Redesigning a nanobody against a Thermofilum DUF424 family protein

The surface this nanobody covers is made mostly of beta strands, bordered by loops and a stretch of helix, and it mixes aromatic, aliphatic and polar side chains. It belongs to our target, a DUF424 family protein from Thermofilum. All structures and binding outcomes here are computed predictions rather than measurements.

Target sequence: MPASNFLVTEGEVSLILRVHREQGYTIVAICDKELLGRTIVQGDLQLHISEEFFAGDEVDAHDVREIAERISTADSVVAFGEKACKALQRIYPSVSEAVVTVGGVPHVQVFRTLIE

Starting nanobody: EVQLVESGGGLVQPGGSLRLSCAASGRTFGIATMGWFRQAPGKGRELVASINIFIGSIYYPDSVEGRFTISRDNAKRMVYLQMNSLRAEDTAVYYCAAKRGWFLTDDFDYWGQGTQVTVSS

Predicted starting complex, target first:
């Protein structure tokens, strides 16, 4: 390999993106790929990033256009993980004000009607 | 168009236990958080437990921690509050509430009519 993009050492750049649509309501769930199936613990709080809810398509965290297209019809977007939250912030800068961290894992929710 | 119906309230002696149930019906998809509030006479409504039904995160205020347990049955669209070691100050109307917001600071959108819990000797 002539190598100019040789091994990125800062970890996985992939997100997992899942679209849920039921009863006329659309949720897009996004998480860092490495978080899928994990339970994050802080004190008595537990966050289980369930495969039942989050498993879906692999998407590059830096593909802003694709992520924006996938969430364009969402009534709600939920994101777990540093890469997922940052990807959402690139689309909606105000997201940075709503990010909450538990066990070192940032997460955020955006409603279609709450972007101000 | 989300309806919440509480059950399980009643009269109980101090130190006793009671289990409240909340059934959710209607257009419930997108409801992320359910919780229990209580309102004692002359007081404001206070949150006593909440759960995110997708990821299972749970919150209790200090006044009930260790005595109350919230749980869920997503298949039945049910949320429960197990109340143990009840005290006179737990006497209140208990309300089931639900919201599409995932986080503690989001307001609750839907409310039940309430169920009375009375703790007296």
């Amino acid at each position: 390999m002539p190598a100019s993009n040789f091994l990125v050492t800062e970890g996985e750049v992939s997100l997992i993106l899942r679209v849920h649509r039921e009863q006329g309501y659309t949720i897009v769930a996004i998480c860092d790929k490495e978080l899928l199936g994990r339970t994050i613990v802080q004190g008595d709080l537990q966050l289980h990033i369930s495969e039942e809810f989050f498993a879906g398509d692999e998407v590059d965290a830096h593909d802003v256009r694709e992520i924006a297209e996938r969430i364009s019809t969402a009534d709600s977007v939920v994101a777990f993980g540093e890469k997922a939250c940052k990807a959402l912030q690139r689309i909606y800068p105000s997201v940075s004000e709503a990010v909450v961290t538990v066990g070192g894992v940032p997460h955020v929710q955006v409603f279609r009607t709450l972007i101000e | 168009e989300v309806q919440l119906v509480e059950s399980g309230g009643g009269l109980v002696q101090p130190g006793g236990s009671l289990r409240l149930s909340c059934a959710a019906s209607g257009r419930t998809f997108g409801i992320a958080t359910m919780g229990w509030f209580r309102q004692a006479p002359g007081k404001g409504r206070e949150l006593v437990a909440s759960i995110n039904i997708f990821i299972g995160s749970i919150y209790y205020p200090d006044s009930v921690e260790g005595r109350f347990t919230i749980s869920r049955d997503n298949a039945k669209r049910m949320v429960y509050l197990q109340m143990n070691s009840l005290r006179a100050e737990d006497t209140a109307v208990y309300y089931c509430a639900a919201k599409r917001g995932w986080f503690l600071t989001d307001d609750f959108d839907y409310w039940g009519q309430g169920t009375q819990v009375t703790v007296s000797s």

Numbering runs sequentially along each chain, not by an antibody scheme. Each candidate is built on, and compared with, the best design so far, called the template. Replacements are always in the binder, whose recognition loops are CDR1, CDR2 and CDR3.

What happens with F29L? In CDR1, F29 lies against the target's H20, E22, Q23, Y25 and I27, and its backbone hydrogen-bonds to Q23. Result: The replacement is predicted to be severely damaging, and the binder cannot be placed reliably. Leucine is hydrophobic but smaller, and probably cannot cover this patch as a flat ring does.

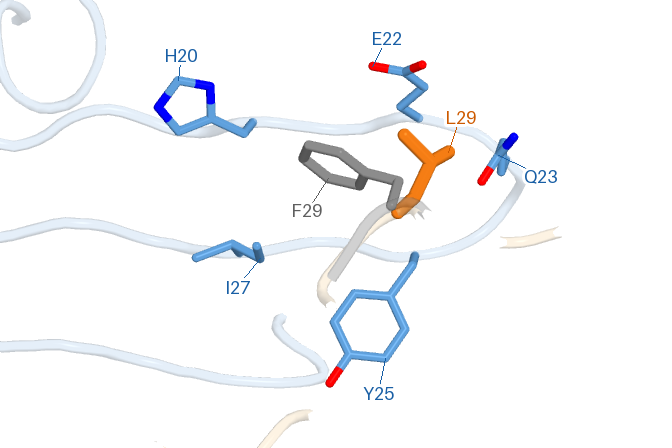
F29L, overlaid on the template's pose, near target H20, E22, Q23, Y25 and I27, with the old side chain gray, the new one orange and target residues blue. In every panel, a dashed line is a polar contact in that particular model; the text follows the consensus of the predictions, so the two can differ.

How does F29Y fare, adding a hydroxyl to the ring on that same patch? Result: It is predicted to be tolerated, with no gain, so the template stays. Tyrosine keeps target E22, Q23 and Y25 and the backbone bond, but loses H20 and I27. An aromatic ring seems to be what counts.

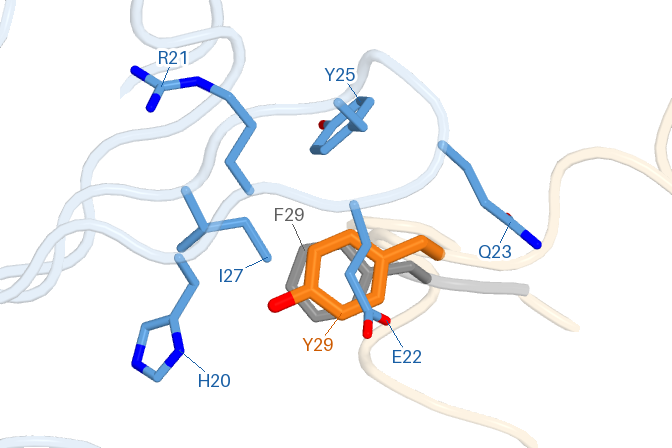
F29Y near target H20, R21, E22, Q23, Y25 and I27.

What about G101S with W102V, in CDR3? G101 grazes target Q109 and F111, while W102 nestles against F53, V78, F80 and Q109 and hydrogen-bonds to Q109 through its backbone. Result: The calculation strongly disfavors the pair and finds no dependable binding mode. Valine would leave much of the tryptophan's hydrophobic site empty, although losing glycine's flexibility may also matter.

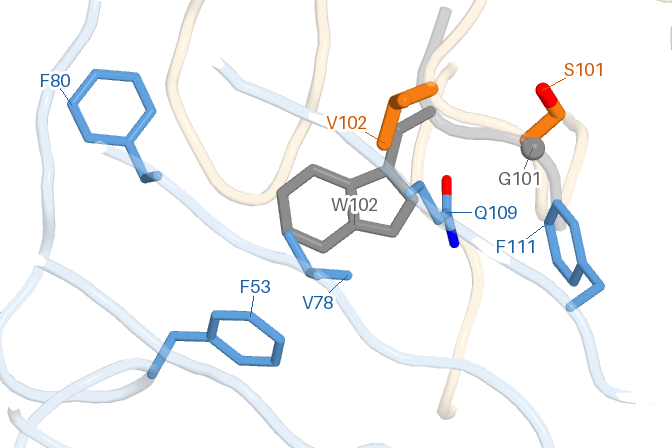
G101S and W102V near target F53, V78, F80, Q109 and F111.

Where do T28L and F103H lead? The backbone of T28, in CDR1, hydrogen-bonds to target Q23, and F103, in CDR3, rests on H107, V108 and Q109. Result: Together they are predicted to be very damaging, leaving the complex uncertain. Histidine may be too polar here, or leucine may disturb CDR1; the two cannot be separated.

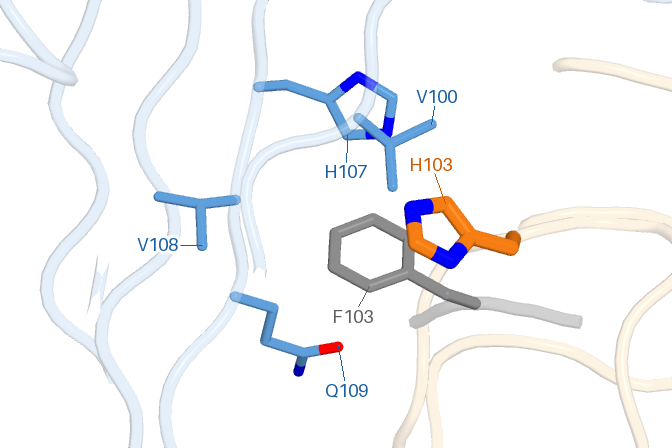
F103H near target V100, H107, V108 and Q109.

What does S57F do in CDR2, where serine just brushes target Q46 and L47? Result: It is disfavored by the calculation, and no reliable placement emerges. A bulky ring may not fit so close to the target's strand.

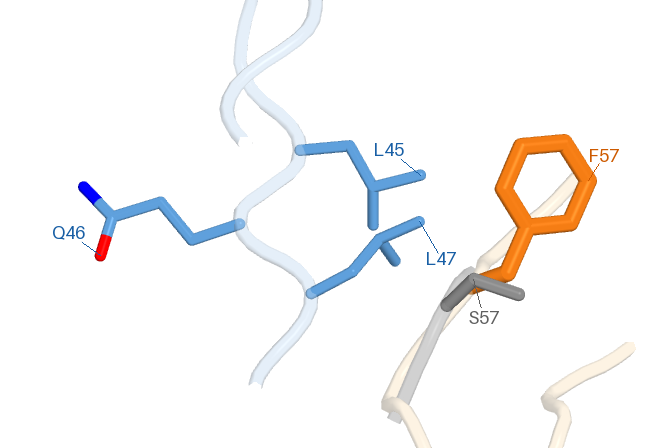
S57F near target L45, Q46 and L47.

What follows from R100P and L104P in CDR3? R100 leans on target Y25 and F111, with a backbone hydrogen bond to Q109, while L104 has no lasting contact. Result: The pair is predicted to be advantageous and becomes the template. P100 gives up Y25 but keeps F111 and the bond, and P104 stays clear of the target. Binder I55 gains target F53 and binder F103 gains target V102, though the framework's D62 now nears the similarly charged target D44. Proline restricts the backbone and may hold the loop in a useful shape, but neither replacement can be credited alone.

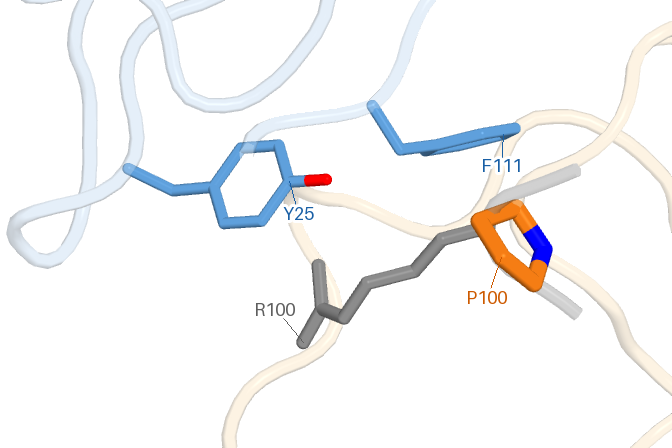
R100P near target Y25 and F111.

How do F29Y and W102D behave together? F29 now spans target H20 through Q23, Y25 and I27, while W102 meets target F53, F54, V78, F80 and Q109; both keep their backbone bonds. Result: The combination is strongly disfavored by the calculation, with no trustworthy complex. Since F29Y was tolerated earlier, suspicion falls on aspartate, which would put a charge into a hydrophobic site.

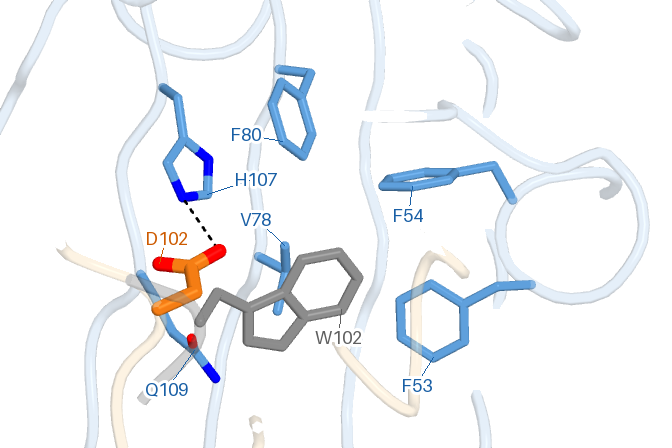
W102D near target F53, F54, V78, F80, H107 and Q109.

What comes of I58T, in CDR2, where isoleucine only skims target D44, L45 and Q46? Result: The predicted effect is neutral, and the template stands. Threonine still skims D44 and L45, suggesting that this side chain contributes little.

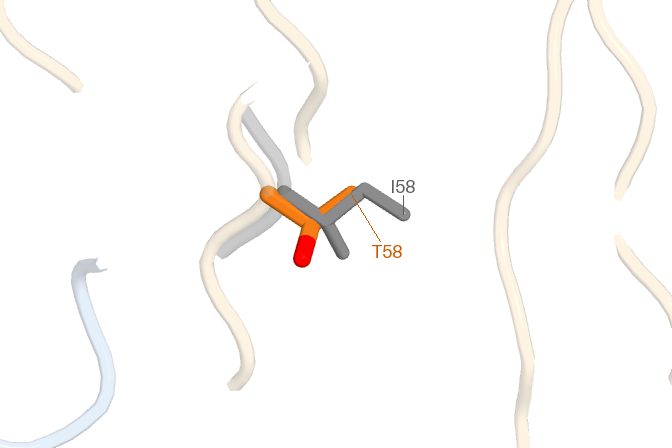
I58T, with no target residue close enough to be drawn.

And G26T with I58D? G26, in CDR1, makes glancing contact with target Q23, as I58 does with D44 through Q46. Result: This candidate is predicted to be severely damaging, and its position on the target is unresolved. Threonine might strain a backbone shape that glycine allows, or aspartate might be repelled by D44.

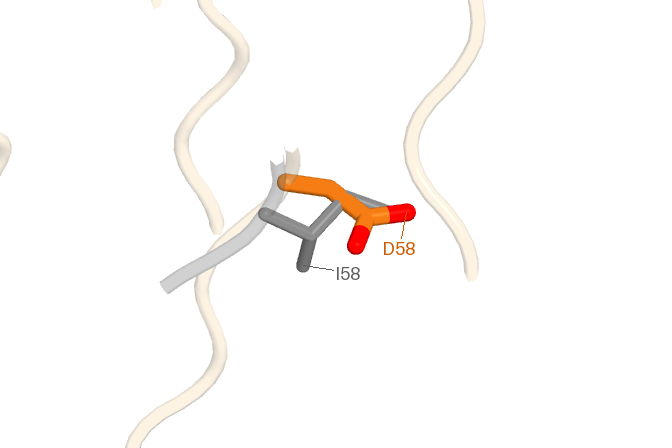
I58D, with no target residue close enough to be drawn.

What is the effect of S57R? In the current template, S57 hydrogen-bonds to the backbone of target Q46 and touches L47. Result: The calculation disfavors it heavily and cannot settle on a complex. As with phenylalanine, a large side chain probably crowds the strand, and the serine's bond would be forfeited.

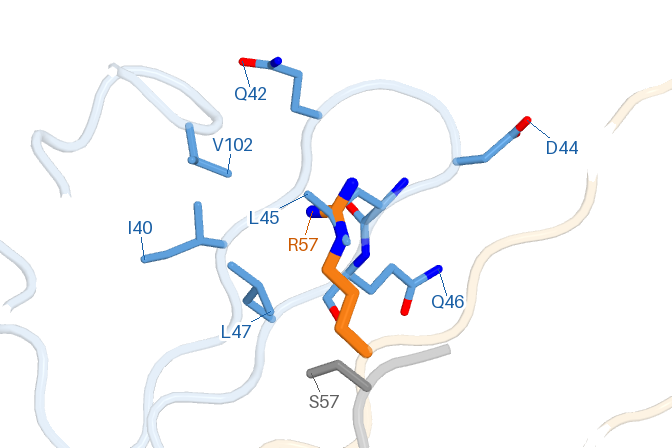
S57R, overlaid on the template's pose, near target D44, L45, Q46 and L47.

What does I58D do by itself, at that light contact with target D44 through Q46? Result: It is predicted to be tolerated, without displacing the template. Aspartate stays on the fringe of D44 and L45. The earlier loss therefore points to G26T, alone or in combination.

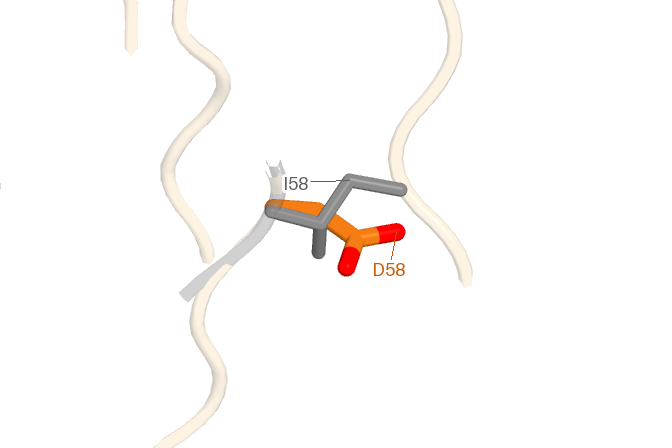
I58D alone, with no target residue close enough to be drawn.

What of F54G with I55A, in CDR2? The binder's F54 sits against target I27 and F53, and I55 against L47 and F53. Result: Predicted damage is severe, with no credible binding mode. Trimming both side chains presumably strips away the hydrophobic cover over target F53.

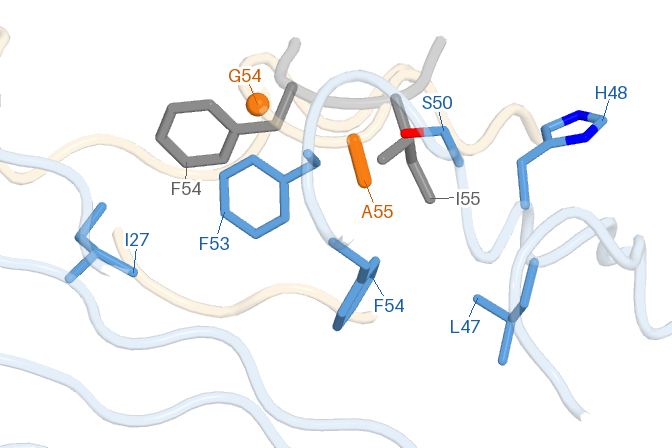
F54G and I55A near target I27, L47, H48, S50, F53 and F54.

How about I55T with K99N? I55 touches target L47 and F53, while K99, in CDR3, has no persistent partner on the target. Result: The candidate is favored by the calculation and is carried forward. T55 now meets target H48, and N99 stays out of contact. Binder I58 gains a backbone-to-backbone hydrogen bond with target Q46, W102 reaches H107, and F103 reaches F80. The smaller threonine may let CDR2 settle against the strand, though K99N could contribute indirectly.

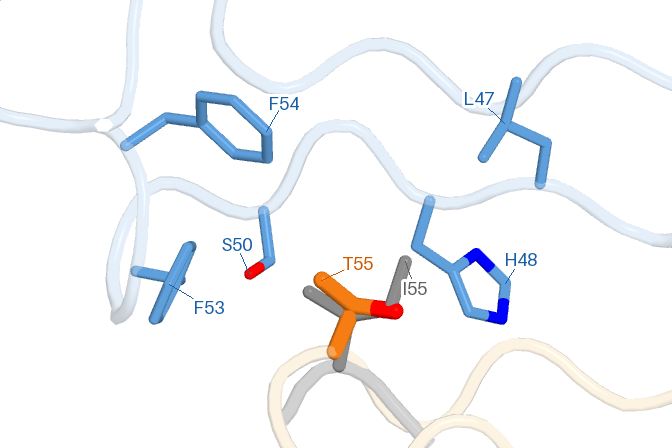
I55T near target L47, H48, S50, F53 and F54.

What happens when G26S joins R27K in CDR1? G26 now hydrogen-bonds through its backbone to target Q23, which R27 merely grazes. Result: The pair is predicted to be damaging. Both new residues retain those contacts, but binder T28 and F29 lose their backbone bonds to Q23. The loop seems to shift, perhaps because position 26 needs glycine's freedom, although R27K may share the blame.

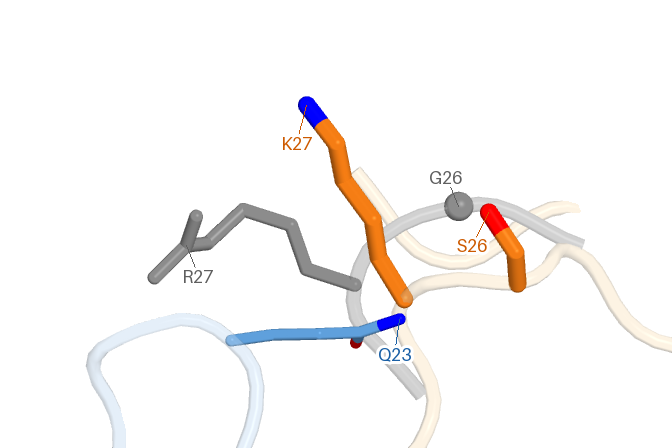
G26S and R27K near target Q23, with the old binder overlaid on the new pose.

How does F103L fare, now that this CDR3 ring contacts target L45, L47, F80, V102 and H107? Result: The replacement is predicted to be advantageous and enters the template. Leucine keeps L47, V102 and H107 and lets go of L45 and F80. Binder P104 picks up target L45, and T55 meets target S50. A smaller hydrophobic side chain may allow the neighboring residues a closer fit.

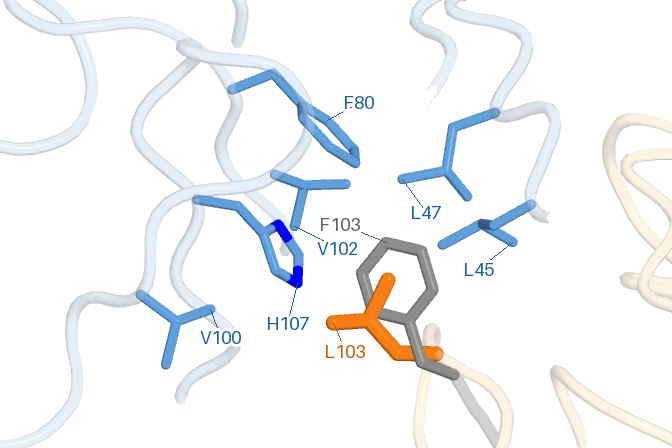
F103L near target L45, L47, F80, V100, V102 and H107.

What do F29Y and L103V do together? F29 still covers target H20 through Q23, Y25 and I27, and L103 touches L47, V102 and H107. Result: They are predicted to be tolerated, leaving the template unchanged. Y29 retains only E22, Y25 and I27, while V103 trades V102 for L45. The binder's T28 and Y29 lack their bonds to Q23, and W102 loses H107, but T55 gains target F53 and I58 rests against Q46. Gains and losses may roughly cancel.

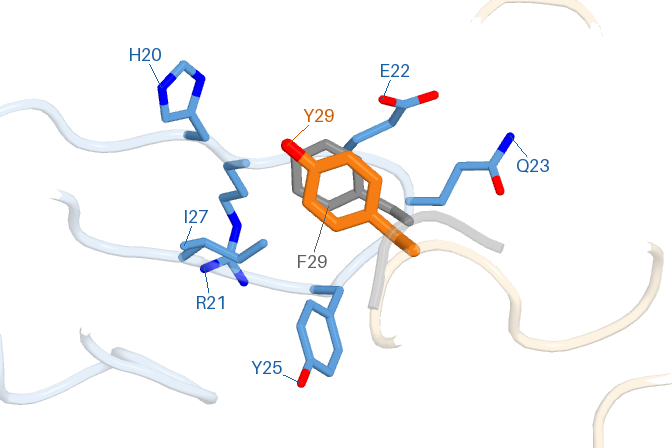
F29Y near target H20, R21, E22, Q23, Y25 and I27.

What about F54L, where the binder's CDR2 ring bridges target I27 and F53? Result: It is strongly disfavored by the calculation. Leucine holds F53 but loses I27, and binder T55 parts from target S50. Phenylalanine's reach appears necessary to span both partners.

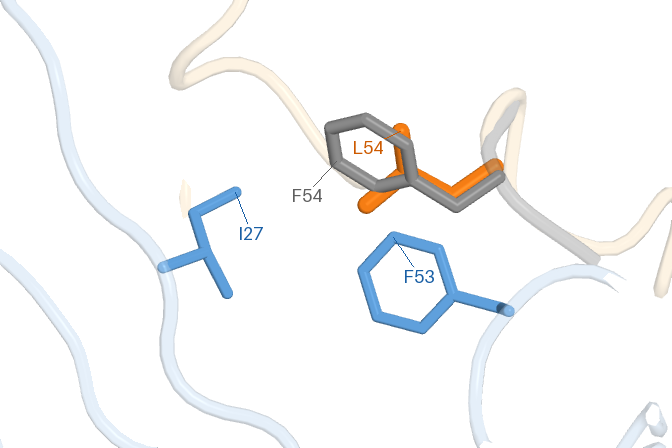
F54L near target I27 and F53.

Where do F29V and W102P take the design? F29 occupies its patch around target Y25, and W102 contacts target F53, F54, V78, F80 and H107, with its backbone bonded to Q109. Result: The pair is predicted to be highly damaging, and no convincing complex forms. Both aromatic groups are gone, and proline has no backbone NH to donate, so either replacement could be responsible.

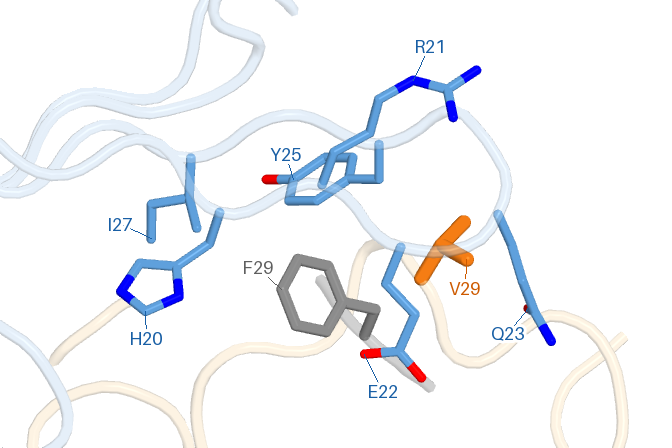
F29V near target H20, R21, E22, Q23, Y25 and I27.

What does F29L do on this template, where the ring lies against target H20 through Q23, Y25 and I27? Result: The calculation again disfavors it strongly. Leucine touches R21, E22, Y25 and I27 but loses H20 and Q23, and neither it nor binder T28 keeps a backbone bond to Q23. The ring probably both covers the patch and positions CDR1.

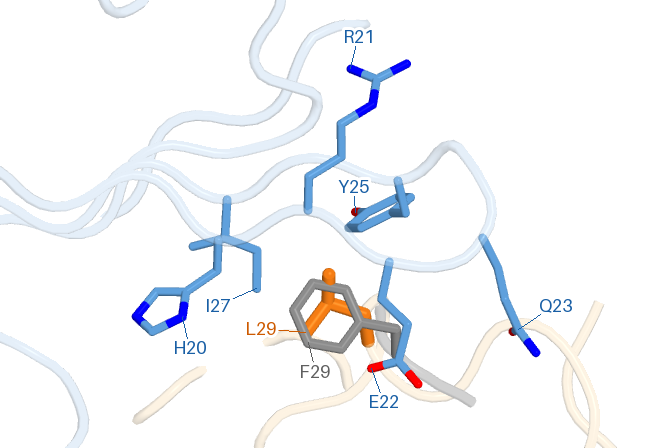
F29L near target H20, R21, E22, Q23, Y25 and I27.

The best design overall carries I55T, K99N, R100P, F103L and L104P. The calculation favors it by a wide margin over the starting nanobody and models its interface with confidence.

Final nanobody: EVQLVESGGGLVQPGGSLRLSCAASGRTFGIATMGWFRQAPGKGRELVASINIFTGSIYYPDSVEGRFTISRDNAKRMVYLQMNSLRAEDTAVYYCAANPGWLPTDDFDYWGQGTQVTVSS

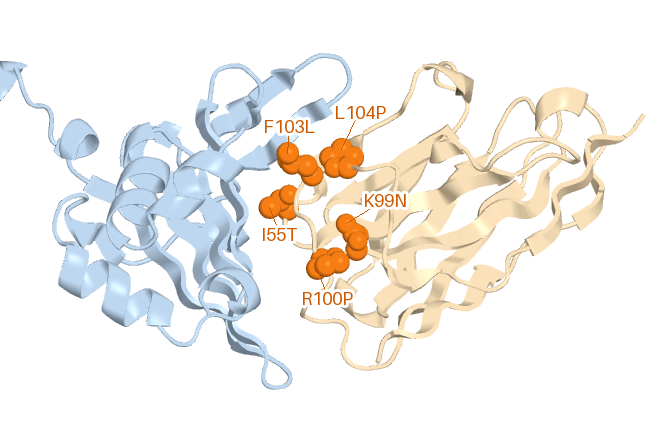
The final complex, with the target pale blue, the binder pale orange and side chains that differ from the start as orange spheres.

What, then, does this target want? The predictions favor aromatic anchors on the binder: phenylalanine or tyrosine at 29 over the patch around target Y25, phenylalanine at 54 across target I27 and F53, and tryptophan at 102 among target F53, F54, V78 and F80. The tryptophan's role is inferred, since it is never replaced alone. Backbone hydrogen bonds tie CDR1 to target Q23, CDR2 to Q46 and CDR3 to Q109.

Around these anchors, the predictions favor leucine at binder position 103, a small serine at 57 and probably glycine at 26. Prolines at 100 and 104 are favored as a pair, as are T55 and N99, while position 58 accepts polar or acidic side chains. The final model also has binder Y59 against target D44 and L45, and a salt bridge from binder R77 to target E22, both untested. The calculation argues against shrinking the aromatic anchors, placing charge in the tryptophan's site, or adding bulk at 57 or 26.